A glutamate set among leucines and lysines marks the helical site that an antibody Fv addresses on this target, a four helix bundle protein from Flavobacteriales.

Target: MKTNIPNSLRYPPIYLKAMEILQLSRHAAYTFVDDLCGLQSDGKEHPGIYFTGDMVQQSVSLGPEILKAEGQTFSEDKRHYAHRVRRLTKLLVATCERIEHSPVQSKDFLQMLKKELKLFKKLQRTWLLTL

Starting Fv: VH: QVQLVQSGAEVKKPGASVKVSCKASGYSFGAFGMSWVRQAPGQGLEWMGVILDGGNTQYAQKLQGRVTMTTDTSTSTAYMELRSLRSDDTAVYYCARNALGAFDVWGQGTTVTVSS VL: DIQMTQSPSSLSASVGDRVTITCRASEDVDTLLSWYQQKPGKAPKLLIYAADDLETGVPSRFSGSGSGTDFTLTISSLQPEDFATYYCQQGWDGATFGQGTKLEIK

The two are predicted to dock like this:
């Protein structure tokens, strides 16, 4: 259902940016899972499957942690949750680099995601100063 | 190759509604949001709103209550519906792929004319 | 909504000139500022995103600078094909375009 909520009750702008990152990550993951889903000769999955799962989980967590930070009363508590967002972003960059070394067919999603994460890191700096 | 192809021109009377479509190809639909931007004859660009995958939307305040944006992932198509049309809604309507607030790919535009 | 004010509204310059267009936001938009070129009858084309990052395929004579509320697009050596209207656009809270700057070649 679409919301008709007045602008003053809308999500914080950085939350919507996190949702854009989540969208890209989910769609990239579908592609990577298709590339990596076979069993290897030893009967085990390619390790890149686990990196793909990490990518999605880290992306899913960005939005909720931003809302937790925004919802705190005291600035020390706000900074606690904001630090989690920064850590998730760093982990997500590292995870993208691990997938980049896996046998996935298209690297275009990874380059797009890395570009968006670079911009997202810039935005976090200002966001932290305003908390 | 990334491409956004929009539905054809529309002529409407005041009070009617219009629904413009935008079919995406060359990338995984929903990986990016879709913004809609309009341009009245001889005027500048006006952002109308954005839809993200999962149905999250943000509309320009001026259009709140008159605009609805939706997507159909099975056909890789975004839709913008503008209701209660007025003569000053006459414009070219663009869809544009939204990448963290930048619009890097644009549709060809759809002319909507509202006249009595 | 965040208001975006471009200056100048129109500009005449010669081939080879250095051209500067400015854009001011009514609120801090961080680096989420984009610049577009639009030629008559065509959709806009992204030139600069994130205030200073050049979009793929855009000539290096285009550059962007600024952060917060004050932003600048510079064309270091104007070419005949640069005749167009230029728009700035904030992408921090929704989006808002400037009024446009029409660049005419003398």
């Amino acid at each position: 259902m679409k919301t008709n909520i007045p602008n003053s009750l809308r999500y914080p702008p950085i939350y919507l940016k996190a949702m854009e990152i989540l969208q890209l990550s989910r769609h990239a993951a579908y592609t990577f899972v298709d590339d990596l889903c076979g069993l290897q000769s030893d009967g085990k999955e390619h390790p890149g499957i686990y990196f793909t799962g990490d990518m999605v989980q880290q992306s899913v967590s960005l939005g909720p942690e931003i809302l937790k930070a925004e919802g705190q009363t005291f600035s020390e508590d706000k900074r606690h949750y904001a630090h989690r967002v920064r850590r998730l972003t760093k982990l997500l960059v590292a995870t993208c680099e691990r997938i980049e070394h896996s046998p996935v067919q298209s690297k275009d999603f990874l380059q797009m995601l890395k570009k968006e994460l670079k911009l997202f890191k810039k935005l976090q700096r200002t966001w932290l100063l305003t908390l | 190759q990334v491409q956004l192809v929009q539905s054809g021109a529309e002529v409407k009377k005041p009070g009617a509604s219009v629904k413009v479509s935008c079919k995406a190809s060359g990338y995984s639909f929903g990986a990016f949001g879709m913004s809609w931007v309009r341009q009245a004859p001889g005027q500048g660009l006006e952002w109308m709103g954005v839809i993200l995958d999962g149905g999250n939307t943000q509309y320009a305040q001026k259009l709140q209550g008159r605009v609805t944006m939706t997507t159909d992932t099975s056909t890789s198509t975004a839709y913008m519906e503008l209701r209660s049309l007025r003569s000053d809604d006459t414009a070219v309507y663009y869809c544009a792929r939204n990448a963290l607030g930048a619009f890097d790919v644009w549709g060809q535009g759809t002319t909507v004319t509202v006249s009595s | 909504d965040i208001q975006m004010t471009q200056s100048p509204s129109s500009l005449s310059a010669s081939v080879g000139d250095r051209v500067t267009i400015t854009c001011r936001a009514s609120e801090d938009v961080d680096t989420l500022l984009s610049w577009y070129q639009q030629k008559p009858g065509k959709a806009p084309k992204l030139l600069i995103y994130a205030a200073d990052d050049l979009e793929t395929g855009v000539p290096s004579r285009f550059s962007g600078s600024g952060s917060g509320t004050d932003f600048t697009l510079t064309i270091s050596s104007l070419q005949p094909e640069d005749f167009a209207t230029y728009y700035c656009q904030q992408g921090w809270d929704g989006a808002t375009f400037g009024q446009g700057t029409k660049l005419e070649i003398k």

All structures and outcomes are computed, each effect being judged from a predicted interface with no laboratory measurement. Binder residues carry a VH or VL prefix and are numbered sequentially along each chain; unprefixed residues are the target's. Each step is compared with the incumbent, the best design so far.

The first step pairs VH D53R with VH G101P. The aspartate hydrogen-bonds to Q23 and H27, while the glycine grazes K17 and E20. The variant ranks worse and cannot be placed reliably. Lost hydrogen bonds or a stiffened CDR-H3 could be responsible, but the swaps are not separated.

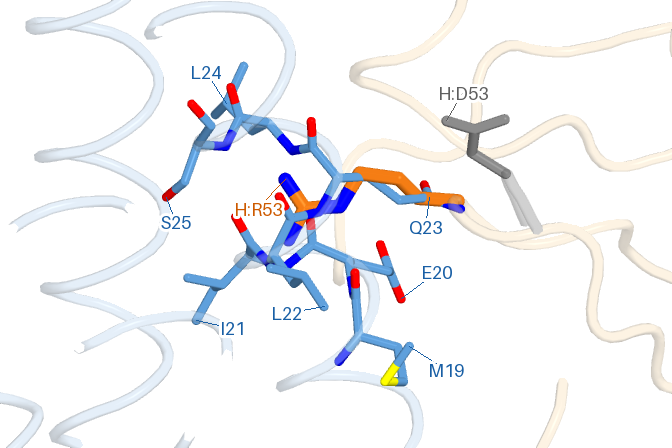
VH D53R, overlaid on the incumbent's pose near Q23 and L24, with the old side chain gray, the new one orange and target residues blue. The close-ups each come from a single predicted structure, whose polar contacts are dashed; the text counts only contacts that most of the models share.

VH F32Y adds a hydroxyl to a CDR-H1 ring lying against L24 and M112. Predicted affinity is lower. No dependable pose emerges, but a polar group may be unwelcome on this nonpolar patch.

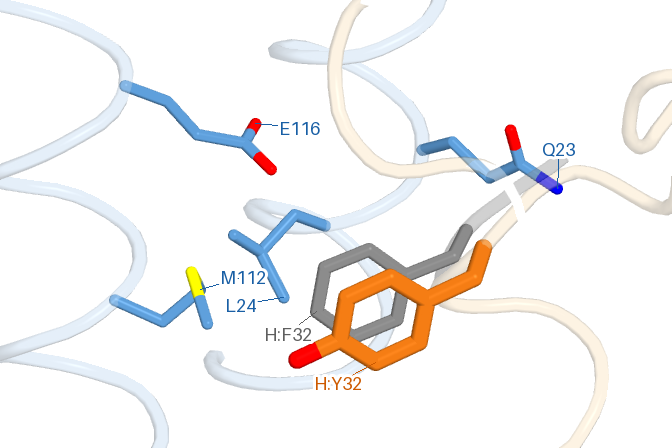
VH F32Y with Q23, L24, M112 and E116.

In CDR-H2, VH L52I reshapes a side chain that rests against E20. The result is a predicted gain, and the variant becomes the incumbent. Isoleucine reaches L16, M19, E20 and Q23, suggesting that its branching fits this helix face better. VH Q58 also meets L16, the VH G33 backbone bonds to Q23 and VL W92 gains I14, although VH F32 leaves L24.

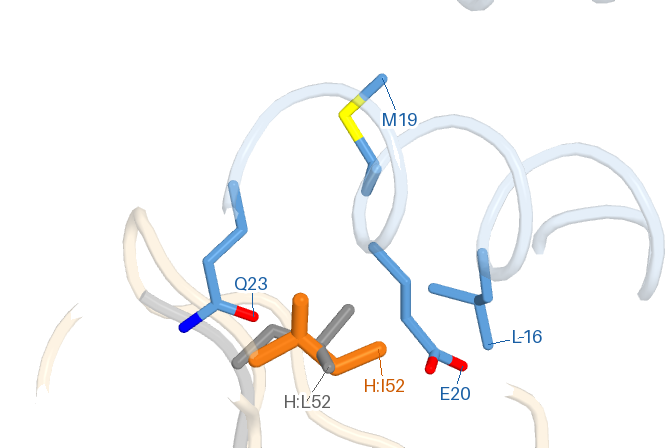
VH L52I with L16, M19, E20 and Q23.

VL A50W enlarges a CDR-L2 residue in contact with L119. It outperforms the incumbent in silico and is carried forward. The indole spans K115, E116 and L119, while VL Y49 gives up K115. The broad ring probably covers the leucine and the aliphatic stems of its charged neighbours more fully.

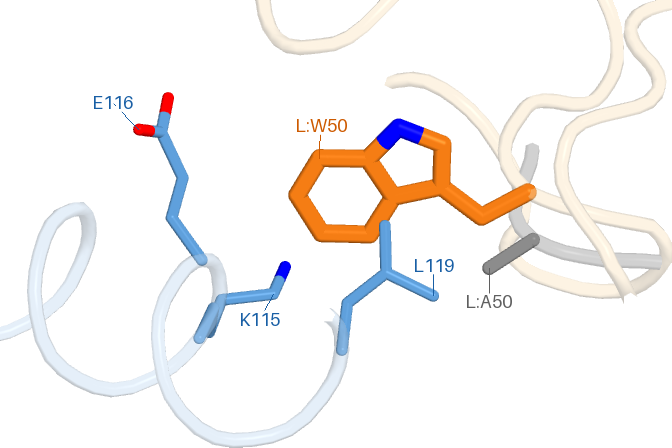
VL A50W with K115, E116 and L119.

The next step, VL W92I, replaces a CDR-L3 tryptophan that touches P13, I14 and L123 and bonds to K17 through its backbone. The swap is predicted to impair binding. Only the L123 contact survives, so isoleucine seems too small to bridge the two helices.

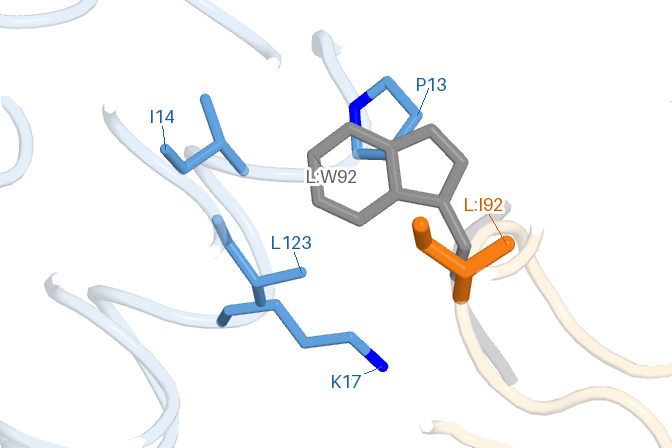
VL W92I with P13, I14, K17 and L123.

VH L100K alters the CDR-H3 leucine that nestles among K17, E20, E116 and L119, with a backbone hydrogen bond to E20. A large predicted loss follows. The model finds no convincing pose; despite the nearby glutamates, burying a charge here is probably costly.

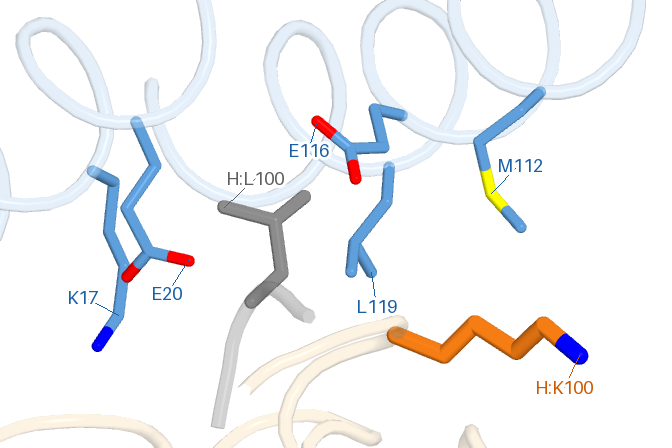
VH L100K, overlaid on the incumbent's pose among K17, E20, M112, E116 and L119.

Next door, VH A99Y replaces an alanine that only brushes E20 and E116. This design ranks far worse. Tyrosine meets M112 and E116, but VH N98 and the VH L100 backbone both lose their hydrogen bonds to E20. VH L100 leaves K17 and gains K115, as though the added bulk pushes the loop from its seat.

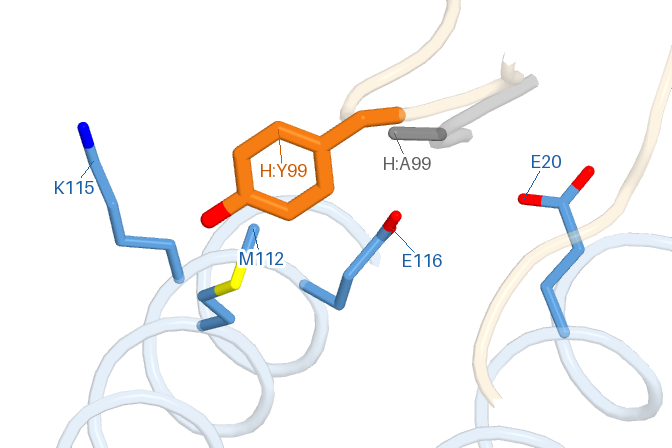
VH A99Y with E20, M112, K115 and E116.

VL G91K puts a long side chain on a CDR-L3 glycine whose backbone bonds to K17. Predicted affinity is much lower. The lysine forms a salt bridge with E20, but the pose shifts, and the K17 bond and both CDR-H3 bonds to E20 disappear. The new ion pair apparently cannot repay the network it displaces.

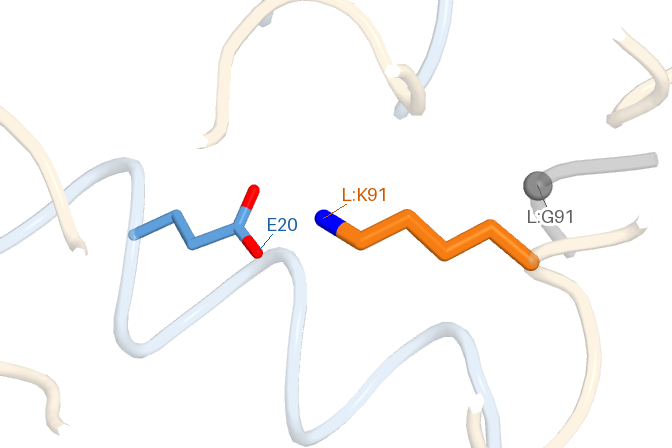
VL G91K with E20.

VH G30K changes another glycine, this one in CDR-H1 with a backbone hydrogen bond to Q23. The ranking is essentially unchanged, and the incumbent stays. The bond persists and VL L32 picks up K17, while the lysine side chain finds no partner, which may explain its indifference.

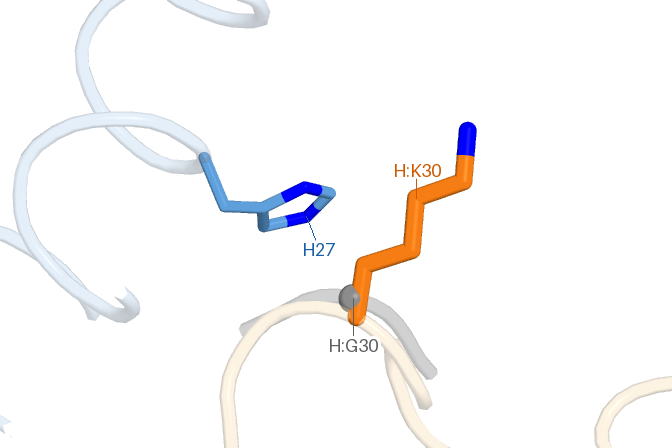
VH G30K with H27.

VL D93R reverses the charge of a CDR-L3 residue that, in the incumbent, pairs with R10 and lies against P13. The variant underperforms badly in silico. Arginine keeps P13 but loses the salt bridge, and likely repels R10. New contacts from VH T57 and VH Q58 to S8 do not compensate.

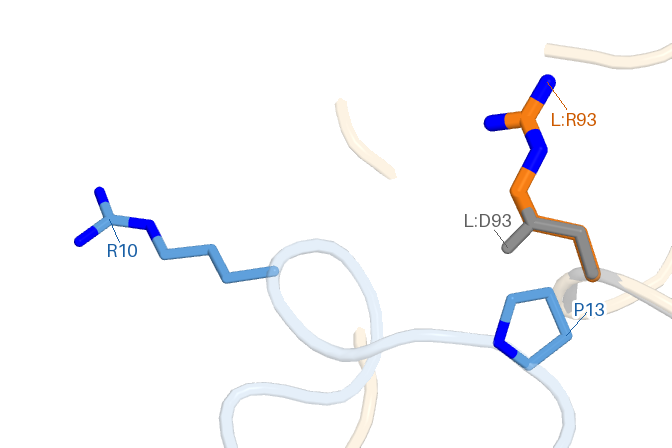
VL D93R with R10 and P13.

VH A99G and VH L100D together remove the methyl group near E20 and E116 and replace the leucine between K17 and L119. The predicted loss is large, and no pose is trustworthy. An aspartate between two glutamates is a plausible cause, though added flexibility from the glycine may contribute.

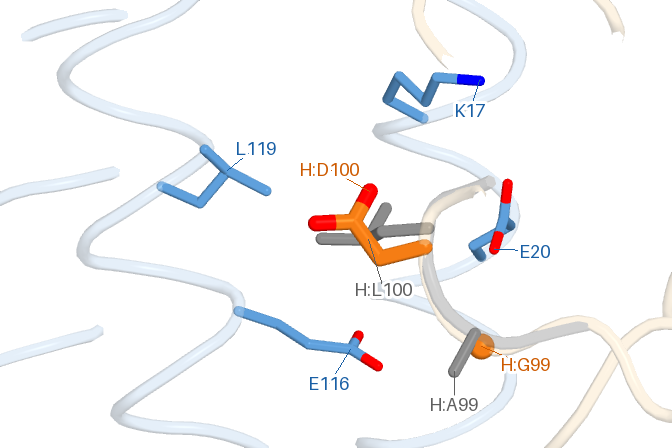
VH L100D and VH A99G, overlaid on the incumbent's pose near K17, E20, E116 and L119.

Another step combines VH F32L with VH L100F. By now the phenylalanine holds Q23 through its backbone, and the leucine still contacts K17, E20, E116 and L119. The pair is predicted to improve binding, and both swaps are kept. VH F100 retains the leucine's contacts and adds I21, F120 and L123, while VH L32 keeps the Q23 bond and reaches M112. Fuller filling of the groove between the helices is a likely reason, but neither swap can be credited alone.

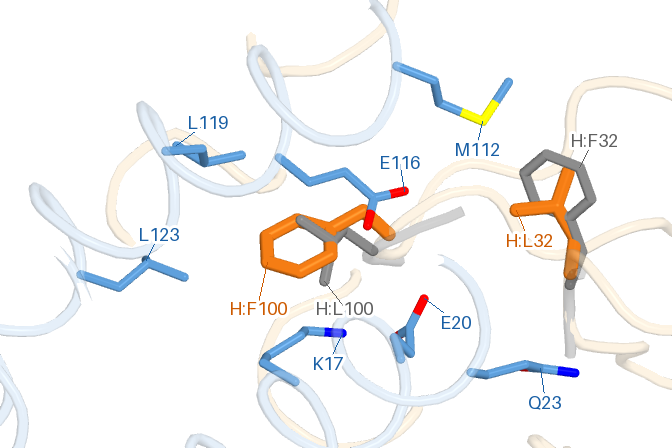
VH L100F and VH F32L with K17, E20, Q23, M112, E116, L119 and L123.

In CDR-L1, VL T31V exchanges a hydroxyl for a methyl on a residue that skims L119 and K122. The variant ranks far worse. Valine leans on K122, but the pose moves: CDR-H1 gains contacts with D108 and M112 and loses two backbone bonds to Q23. The local contacts do not explain so large an effect.

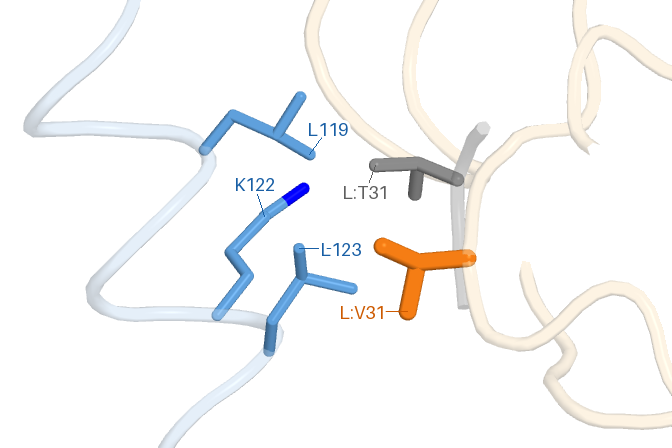
VL T31V with L119, K122 and L123.

VH F100L with VH G101S restores leucine in place of the ring that fills the groove, and enlarges the glycine at the edge of K17 and E20. Predicted affinity falls sharply. Serine hydrogen-bonds to K17, but the pose shifts, the leucine touches only K115 and E116, and VH N98 loses E20. Since leucine occupied the groove in earlier designs, crowding by serine may add to the cost of losing the ring.

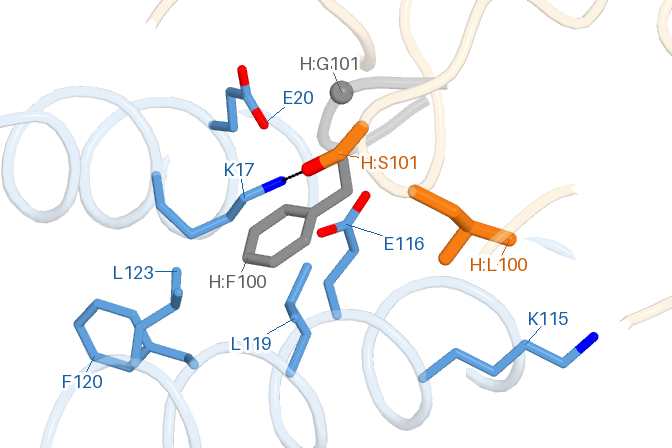
VH F100L and VH G101S with K17, E20, K115, E116, L119, F120 and L123.

The best design carries VH F32L, VH L52I, VH L100F and VL A50W. It ranks far better than the start, and its predicted interface is confident.

Best Fv: VH: QVQLVQSGAEVKKPGASVKVSCKASGYSFGALGMSWVRQAPGQGLEWMGVIIDGGNTQYAQKLQGRVTMTTDTSTSTAYMELRSLRSDDTAVYYCARNAFGAFDVWGQGTTVTVSS VL: DIQMTQSPSSLSASVGDRVTITCRASEDVDTLLSWYQQKPGKAPKLLIYWADDLETGVPSRFSGSGSGTDFTLTISSLQPEDFATYYCQQGWDGATFGQGTKLEIK

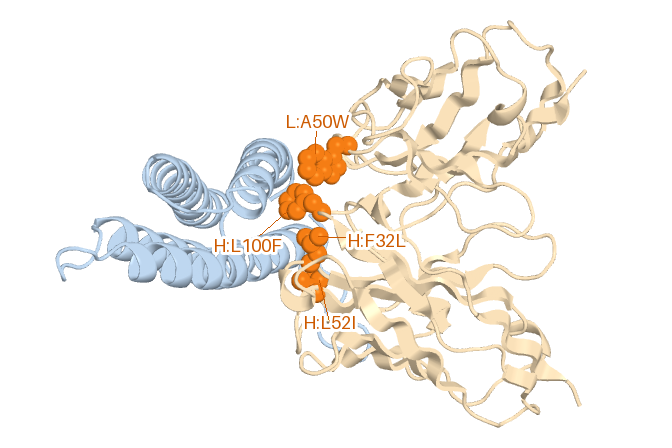
The complete complex, with the target pale blue, the binder pale orange and side chains that differ from the start as orange spheres.

For this target, the predictions favor nonpolar packing around an intact set of hydrogen bonds. At the centre they favor a hydrophobic residue at VH 100, best seen as phenylalanine together with leucine at VH 32. Isoleucine at VH 52 suits L16 and M19, tryptophan at VL 50 covers K115 and L119, and tryptophan at VL 92 bridges P13 and L123. The polar anchors are VH N98 and the VH 100 backbone on E20, the CDR-H1 backbone on Q23, and the VL G91 backbone on K17. An acidic residue suits VL 93, near R10.

The predictions disfavor charge at VH 100, bulk at VH 99 or VL 91, tyrosine at VH 32 and valine at VL 31. Glycine remains the cautious choice at VH 101, although it was never changed alone. New contacts that come at the expense of the CDR-H3 hydrogen bonds to E20 consistently accompany a predicted loss.